The target was the hydrogenase maturation nickel metallochaperone HypA from Actinomycetes.

Target sequence: MTQDYQDGNALAGPLAELFTVDVTAATGRCVSCGHTGRVADLRVYAQAPGWVARCPGCEHVMLRLVRSPDAAWLDLQGTLSLRVPLPPA

Starting minibinder sequence: SKRRMMSLLRRVREFLELPRDSEGFKEKARALLEEAKRIMEDEEASDREEMFAFFAINFFDKADTVSESKYRYRRRFLMDFVESDERRLRAQ

This is the structural model for those sequences.
């Protein structure tokens, strides 16, 4: 079966509207299985106006994003932590 | 507001279990569409209620008109949202 999902780089545009740092390079820890990986490596399903990003190991939903004309909701309850690399000062 | 969100999630789940040719499908979809719109207009709605409601408007607005294959994908996606919010509310 060909993949029905995109990798986490599909979130780059939507996340750049919210953050000045590149969140797709961040490392997330899955609440369900405990493994870590980059946001760029998540399995992303998109159905406008929403995105769902699932852990590639256990398929638990780690991140949800919904965008309206005047707001965006970023839900991270499926992610224990998110380590975002920052540029050098 | 947790009580309202749980009630809405239950009724959306019940709707998603209906076949598209079930009696009253269109009327039930329209009722949920209008409820989601009311939540979007409610200044006291939580951010999470608005997140779900805005997405749900997209689903219900087209529930009776999209192709069967598009409906199955959209239903699965919305069910994922329902399950995610149910899990979140129980973990509080």
């Amino acid at each position: 079966m060909t993949q029905d999902y995109q990798d986490g780089n599909a979130l780059a545009g939507p996340l750049a509207e919210l953050f000045t740092v590149d969140v797709t390079a961040a490392t997330g820890r899955c609440v369900s299985c405990g493994h870590t990986g980059r946001v760029a490596d998540l399995r992303v399903y998109a159905q406008a106006p929403g995105w769902v990003a699932r852990c590639p190991g256990c398929e638990h939903v780690m991140l949800r994003l919904v965008r309206s004309p005047d707001a965006a909701w970023l839900d991270l309850q499926g992610t224990l932590s998110l380590r975002v690399p920052l540029p050098p000062a | 507001s947790k009580r309202r969100m749980m009630s809405l999630l239950r009724r959306v789940r019940e709707f998603l279990e209906l076949p598209r040719d079930s009696e009253g499908f269109k009327e039930k979809a329209r009722a949920l569409l209008e409820e989601a719109k009311r939540i979007m207009e409610d200044e006291e709605a939580s951010d999470r209620e608005e997140m779900f409601a805005f997405f749900a408007i997209n689903f219900f607005d087209k529930a009776d008109t999209v192709s069967e294959s598009k409906y199955r994908y959209r239903r699965r996606f919305l069910m994922d949202f329902v399950e995610s919010d149910e899990r979140r509310l129980r973990a509080q």

All structures described here, and every gain, loss or lack of change in binding, were computed rather than measured.

The first variant made F77Q+D80Q in helix 4 of the starting binder, the initial reference. Phe77 had rested on a target patch of Tyr45, Ala46, Gln47, Gly50, Trp51 and Val52, and Asp80 had formed a salt bridge with target Arg54. Computed binding went down sharply. The binder could not be placed reliably, leaving no new contacts to read. Giving up a broadly packed ring and a charge pair together may have been too much, and the reference was unchanged.

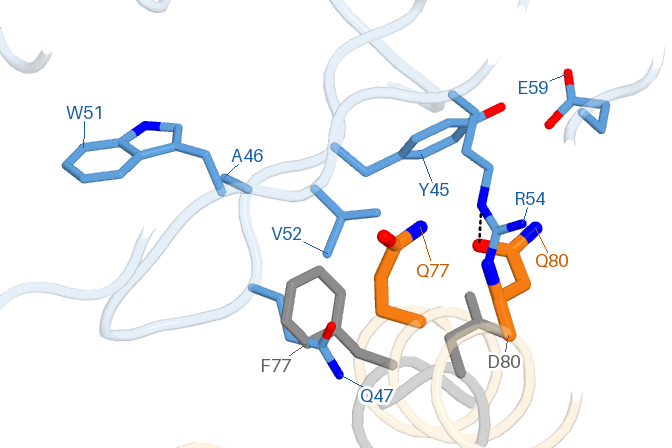
F77Q+D80Q near target Tyr45, Val52 and Arg54, with old side chains in gray, new ones in orange and target residues in blue. These views use one predicted model apiece and draw its polar contacts as dashes; the discussion ignores those that don't recur across predictions.

R48Y+F54W altered helix 3. Binder Arg48 had paired with target Asp75 while lying near the like-charged Arg64, and Phe54 had touched target Pro49, Ser68, Pro69 and Trp73. This variant was a better predicted binder and became the reference. Tyr48 packed against and hydrogen-bonded to target Asp75 and Gln77. Trp54 kept the old ring's partners, reached target Val66 and made a hydrogen bond to the Arg67 backbone. Relief of charge repulsion, the larger indole with its NH donor, or both could have helped.

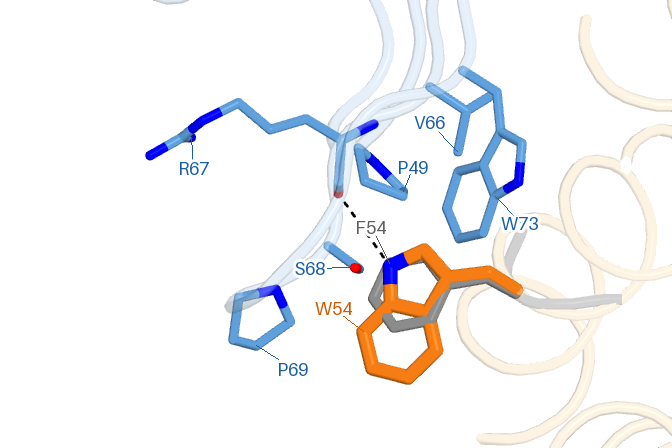
F54W among target Pro49, Val66, Arg67, Ser68, Pro69 and Trp73.

In W54F+Y73S, binder Trp54, which had spanned target Pro49, Val66 to Pro69 and Trp73, was replaced along with Tyr73 of helix 4, which had touched target Asp4 and Gln47 and hydrogen-bonded to the Ala46 backbone. Predicted binding was weaker, and neither substitution was kept. Phe54 lacked the Val66 contact and the Arg67 bond, while Ser73 only grazed Gln47. Each site had lost a bond to the target backbone, so either might have been responsible.

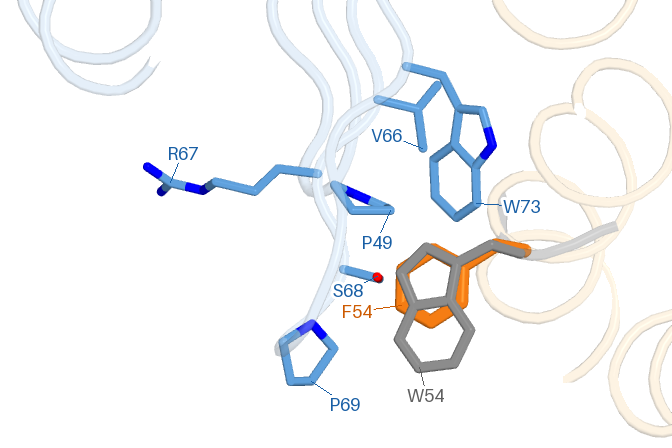
W54F beside target Val66, Arg67 and Trp73.

Y73N+F77W exchanged two aromatic residues of binder helix 4: Tyr73, by target Asp4, Ala46 and Gln47, and Phe77, on the patch around target Tyr45 and Val52. The result was a large predicted loss, and the reference stood. No dependable binding geometry emerged. Tryptophan may have been too bulky for the phenylalanine's site, though its effect could not be separated from that of Asn73.

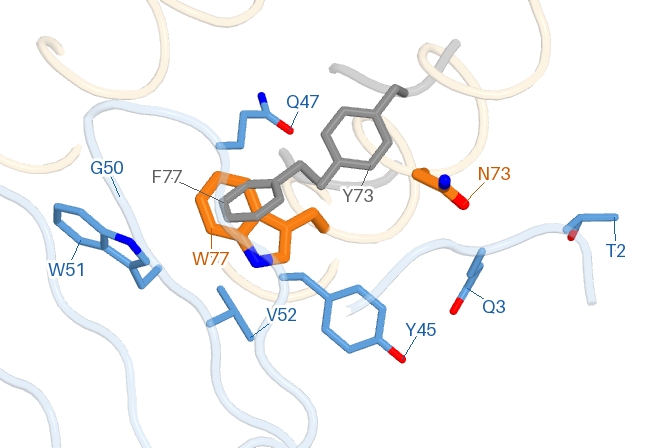
Y73N+F77W with target Tyr45, Gln47, Trp51 and Val52.

The single substitution E50K reversed the charge of binder Glu50, which had lain against target Trp73 from helix 3. It was predicted to impair binding and was dropped. Lys50 found no lasting partner, and binder Tyr48 lost its packing on target Asp75 and its hydrogen bonds to Asp75 and Gln77. Glutamate perhaps helped to position this part of the helix beyond its one direct contact.

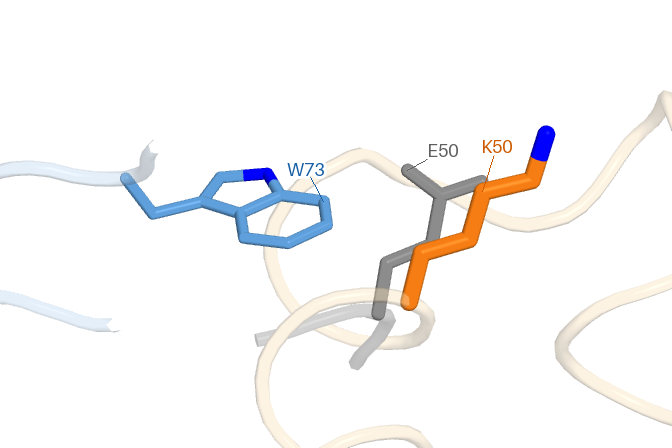
E50K next to target Trp73.

F77Q was then made alone, removing the binder ring that had covered target Tyr45 to Gln47 and Gly50 to Val52. Computed binding was about the same, so Phe77 stayed. Gln77 hydrogen-bonded to the backbone of target Tyr45 and Gly50, while binder Tyr73 gained contact with Tyr45 and Ala46, and binder Asp80 with Val52. These interactions apparently made up for the ring. The large predicted loss with F77Q+D80Q was therefore hard to blame on Gln77 alone.

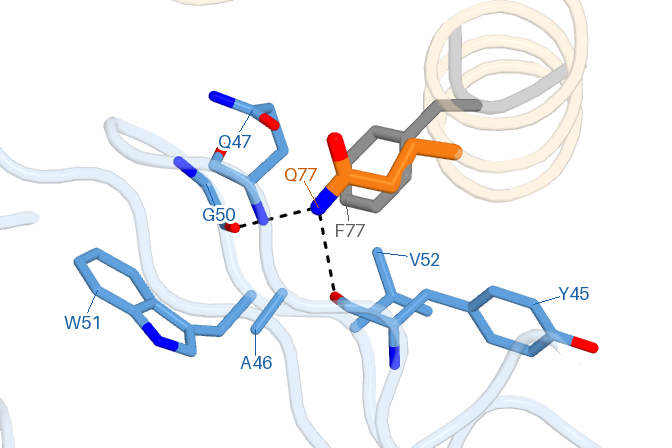
F77Q at the target patch containing Tyr45, Gly50 and Val52.

E50Y+R76V replaced binder Glu50, beside target Trp73, and Arg76 of helix 4, which had touched target Met1. This was a far poorer predicted binder and was set aside. The modelled complex was too uncertain for contacts to explain why. The result agreed with E50K in suggesting a preference for glutamate, although valine, a poor helix former, could also have contributed.

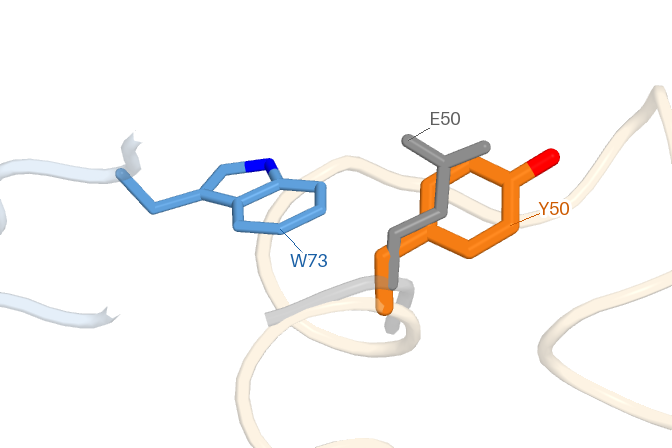
E50Y alongside target Trp73.

Three substitutions came together in E43P+F55I+F81L. Binder Glu43 sat in a loop without a persistent target contact, Phe55 of helix 3 had touched target Pro49 and Gly50, and Phe81 of helix 4 had touched target Val52, Arg64 and Val66. Computed binding went up, and all three were carried forward. Ile55 met Pro49 and Val66, and Leu81 retained Val52 and Arg64. Binder Arg88 gained a salt bridge to target Asp75, while some contacts disappeared, including the bond from binder Tyr48 to Asp75. Smaller aliphatic groups may have seated the helices better, or proline may have stiffened the loop.

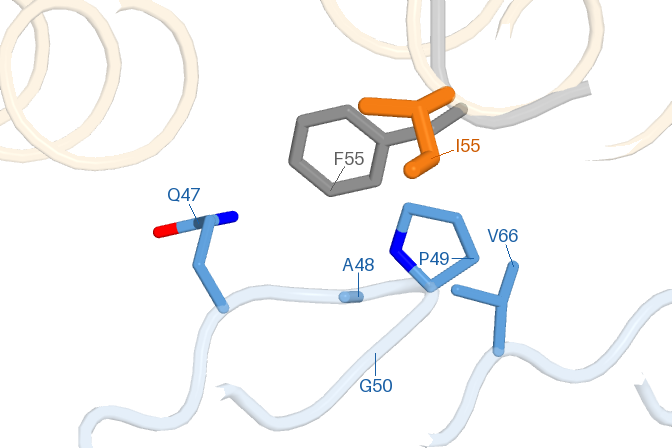
F55I near target Pro49, Gly50 and Val66.

On this reference, E50I put a branched hydrophobic side chain where binder Glu50 had leaned on target Trp73. Predicted binding was much weaker, and glutamate was retained. Ile50 hardly reached Trp73, which also lost its backbone hydrogen bond with binder Asp47 and its packing with binder Trp54. Binder Met51 came away from target Asp75. As with lysine, the disturbance seemed to spread along helix 3.

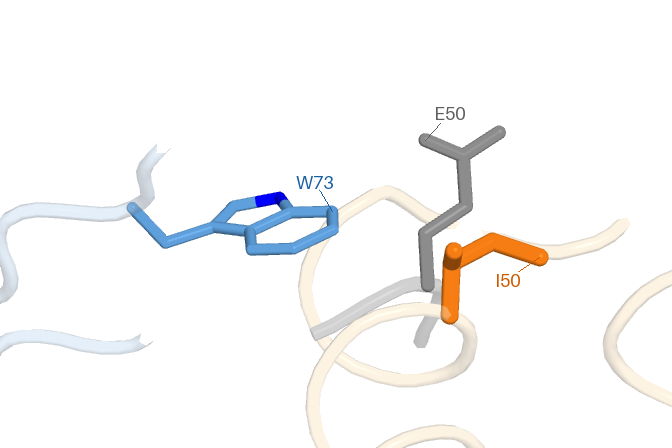
E50I with target Trp73.

F77V+D85Q changed binder Phe77, then resting on target Tyr45, Gln47 and Val52, and Asp85, further along helix 4 and salt-bridged to target Arg64. Computed binding fell steeply, leaving the reference in place. There was no trustworthy model of the interface. Valine offered neither the ring's reach nor glutamine's hydrogen bonding, and Gln85 had no charge to pair with Arg64, so both were plausible causes.

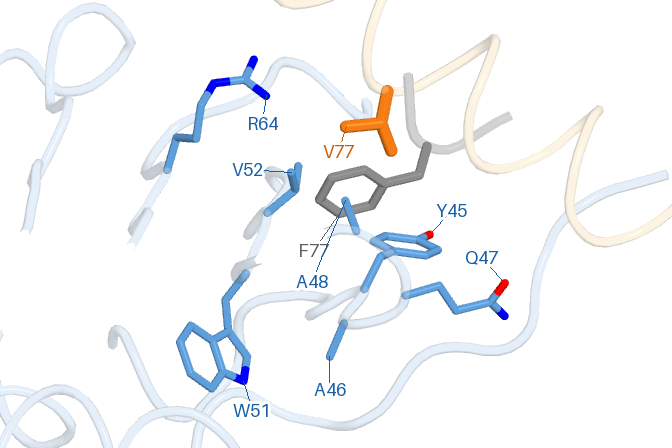
F77V among target Tyr45, Gln47, Trp51 and Val52.

N58H placed an imidazole in helix 3, where binder Asn58 had touched target Pro49. The variant was a poorer predicted binder and was not adopted. His58 still touched Pro49, but binder Trp54 parted from target Trp73 and binder Tyr73 from target Gln47, while helix 4 picked up other contacts. This mixed rearrangement gave no clear explanation.

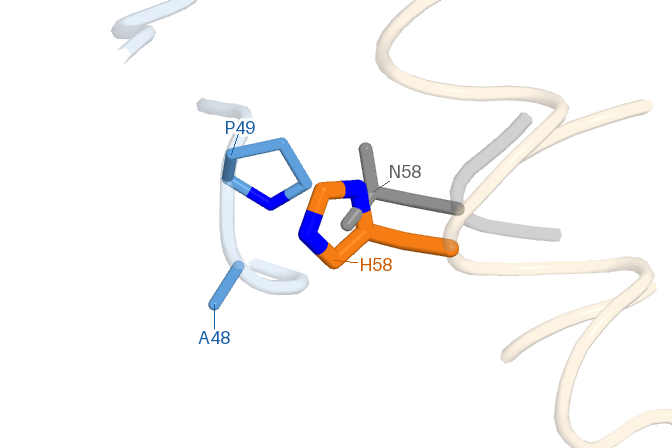
N58H beside target Ala48 and Pro49.

L81V+S84V put two valines in helix 4. Binder Leu81 had packed against target Val52 and Arg64, and Ser84 had just brushed target Val61. Predicted binding was essentially unchanged, and the reference was kept. Val81 had only a glancing contact with Arg64, whereas Val84 settled onto Val61. Packing lost at one turn of the helix may have been recovered at the next.

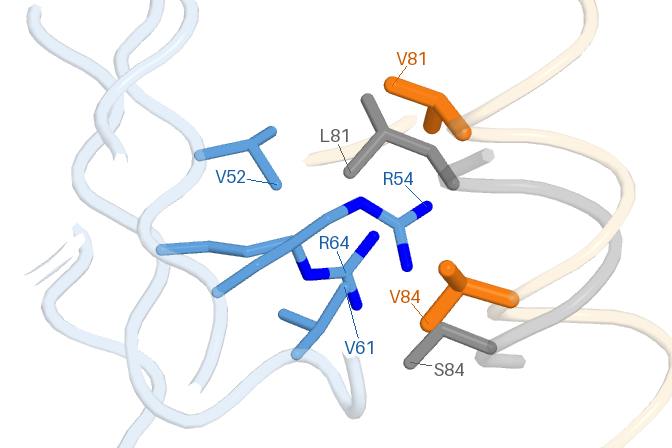
L81V+S84V with target Val52, Val61 and Arg64.

Y48L+W54N removed two rings from helix 3. Binder Tyr48 had no stable target partner in this reference, while Trp54 had touched target Pro49, Ser68, Pro69 and Trp73 and bonded to the Arg67 backbone. Computed binding held roughly level, and the variant was not taken forward. Leu48 skimmed target Arg64, and Asn54 lay against Val66 and Ser68. New packing elsewhere, including binder Ile55 on target Gly50, may have compensated, but the contacts did not fully explain why the indole could be spared.

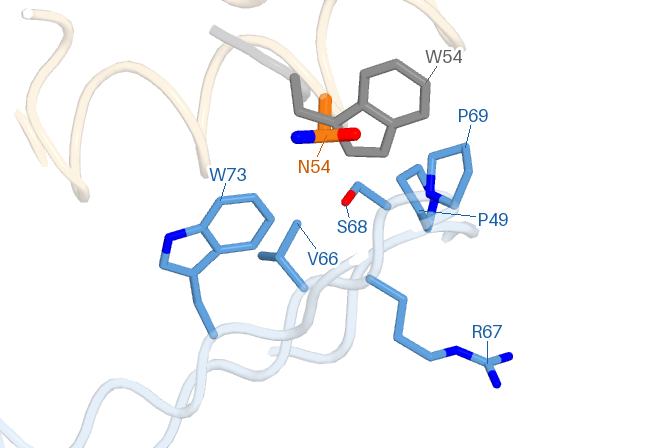
W54N near target Val66, Arg67, Ser68 and Trp73.

In Y73D+D80Q, the outgoing binder residues were Tyr73, which had bonded to the target Ala46 backbone and touched Gln47, and Asp80, by then only marginally in contact with target Arg54. The pair was predicted to improve binding and entered the reference. Asp73 scarcely met Gln47, but Gln80 packed against target Tyr45 and hydrogen-bonded to Arg54. Binder Met40 reached target Trp73, and binder Tyr48 re-engaged Asp75 and Gln77, although the backbone bond between binder Asp47 and Trp73 was lost. Glutamine's longer reach was a plausible contributor, with Phe77 present this time, but it was not tested alone.

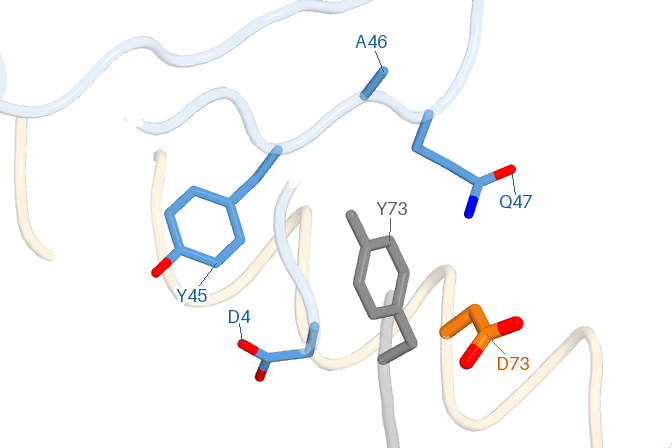
Y73D by target Asp4, Tyr45, Ala46 and Gln47.

Y48R+Q80D+D85N affected three polar links: binder Tyr48 to target Asp75 and Gln77, Gln80 to target Arg54, and Asp85 to target Arg64. A large predicted loss followed, and the variant was discarded. The binder shifted on the target. Arg48 and Asp80 formed salt bridges with Asp75 and Arg54 respectively, but Asn85 had no steady partner, binder Met51 left target Arg64 and Leu65, and binder Arg76 came near the like-charged Arg54. Adding a positive charge and removing a negative one around Arg64 may have outweighed the restored bridges.

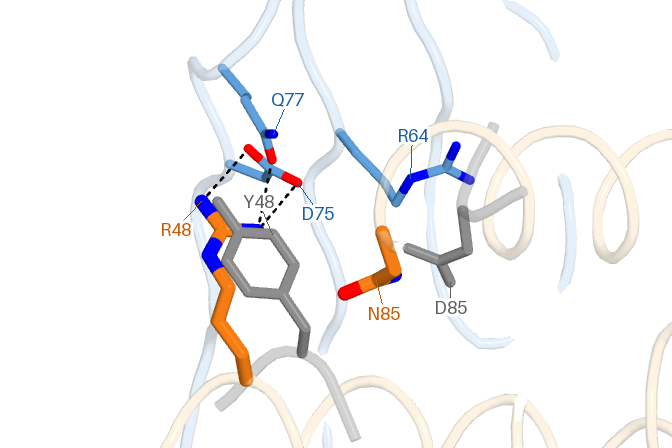
Y48R+D85N with target Arg64, Asp75 and Gln77.

I55M lengthened the helix 3 side chain that had rested on target Pro49 and Val66. Predicted binding was stronger, making this variant the reference. Met55 kept both partners and added target Gly50, although binder Leu81 lost contact with target Val52. The flexible, unbranched chain probably followed this surface better, covering both Gly50 and Val66, which phenylalanine and isoleucine had not reached together in any reference.

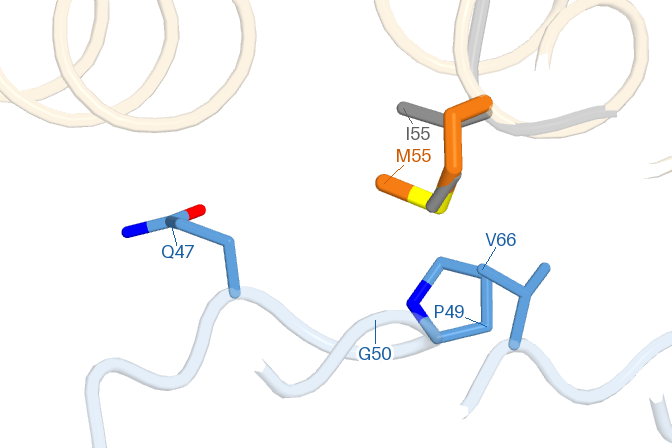
I55M against target Pro49, Gly50 and Val66.

D47E+S84T+D85P replaced binder Asp47 of helix 3, which had touched target Trp73, together with Ser84 and Asp85, which had engaged target Arg64 through packing and a salt bridge. Computed binding went down a long way, and none was kept. The binder moved so that Glu47 paired with Arg64, while Thr84 and Pro85 made no sustained contact. Proline removed the charge and may have distorted helix 4, though the other substitutions could have shared the blame.

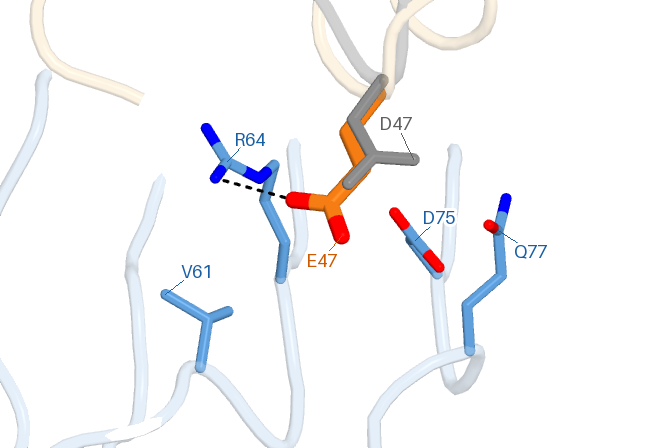
D47E near target Arg64, Asp75 and Gln77, with the old binder superimposed on the new pose.

Y48F+R74I took the hydroxyl from binder Tyr48, hydrogen-bonded to target Asp75 and Gln77, and replaced Arg74 of helix 4, which had lain on target Gln47. The pair was predicted to impair binding, and the reference remained. Both new side chains kept the old packing partners, but Phe48 could not make the hydrogen bonds. Their loss was a likely cause in this setting, although Tyr48 had been replaceable when disengaged and an effect of Ile74 was not excluded.

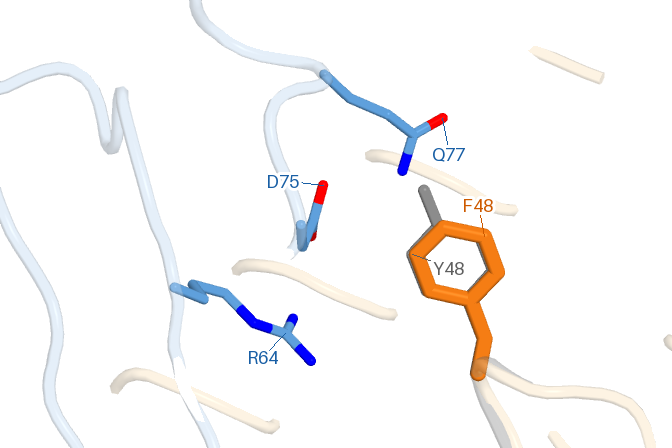
Y48F beside target Arg64, Asp75 and Gln77.

The best design overall was the reference established by I55M, carrying E43P+R48Y+F54W+F55M+Y73D+D80Q+F81L relative to the start. Its predicted binding was far stronger than that of the starting binder, and its interface was modelled with confidence.

Final sequence: SKRRMMSLLRRVREFLELPRDSEGFKEKARALLEEAKRIMEDPEASDYEEMFAWMAINFFDKADTVSESKYRDRRRFLMQLVESDERRLRAQ

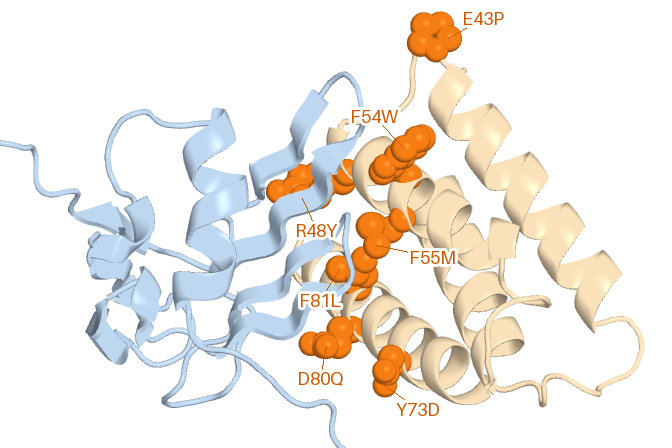
The whole final complex, with the target in pale blue, the binder in pale orange and side chains that differ from the start as orange spheres.

Taken together, the predictions favored two helices laid across the target's strands, with a nonpolar center and polar edges. On binder helix 3, that meant Met51 against target Arg64 to Val66 and Trp73, and a flexible Met55 over Pro49, Gly50 and Val66, the only predicted gain isolated to one substitution. Binder Tyr48 offered a hydroxyl to target Asp75 and Gln77, and Trp54 an NH to the target Arg67 backbone, although one joint replacement of the two was neutral. Glutamate was preferred at binder position 50, and asparagine over histidine at 58.

On helix 4, the predictions favored a position 77 able to cover the target patch around Tyr45 and Val52 with a phenyl ring or bond to its backbone with glutamine. The best design combined Phe77 with Gln80 by target Tyr45 and Arg54, and an acidic Asp85 facing target Arg64. Binder positions 73, 81 and 84 were more forgiving in some combinations. The computed results argued most directly against lysine or isoleucine at position 50 and histidine at 58. From combined substitutions only, they also argued against valine or tryptophan at 77, glutamine at both 77 and 80, and removing the negative charge at 85.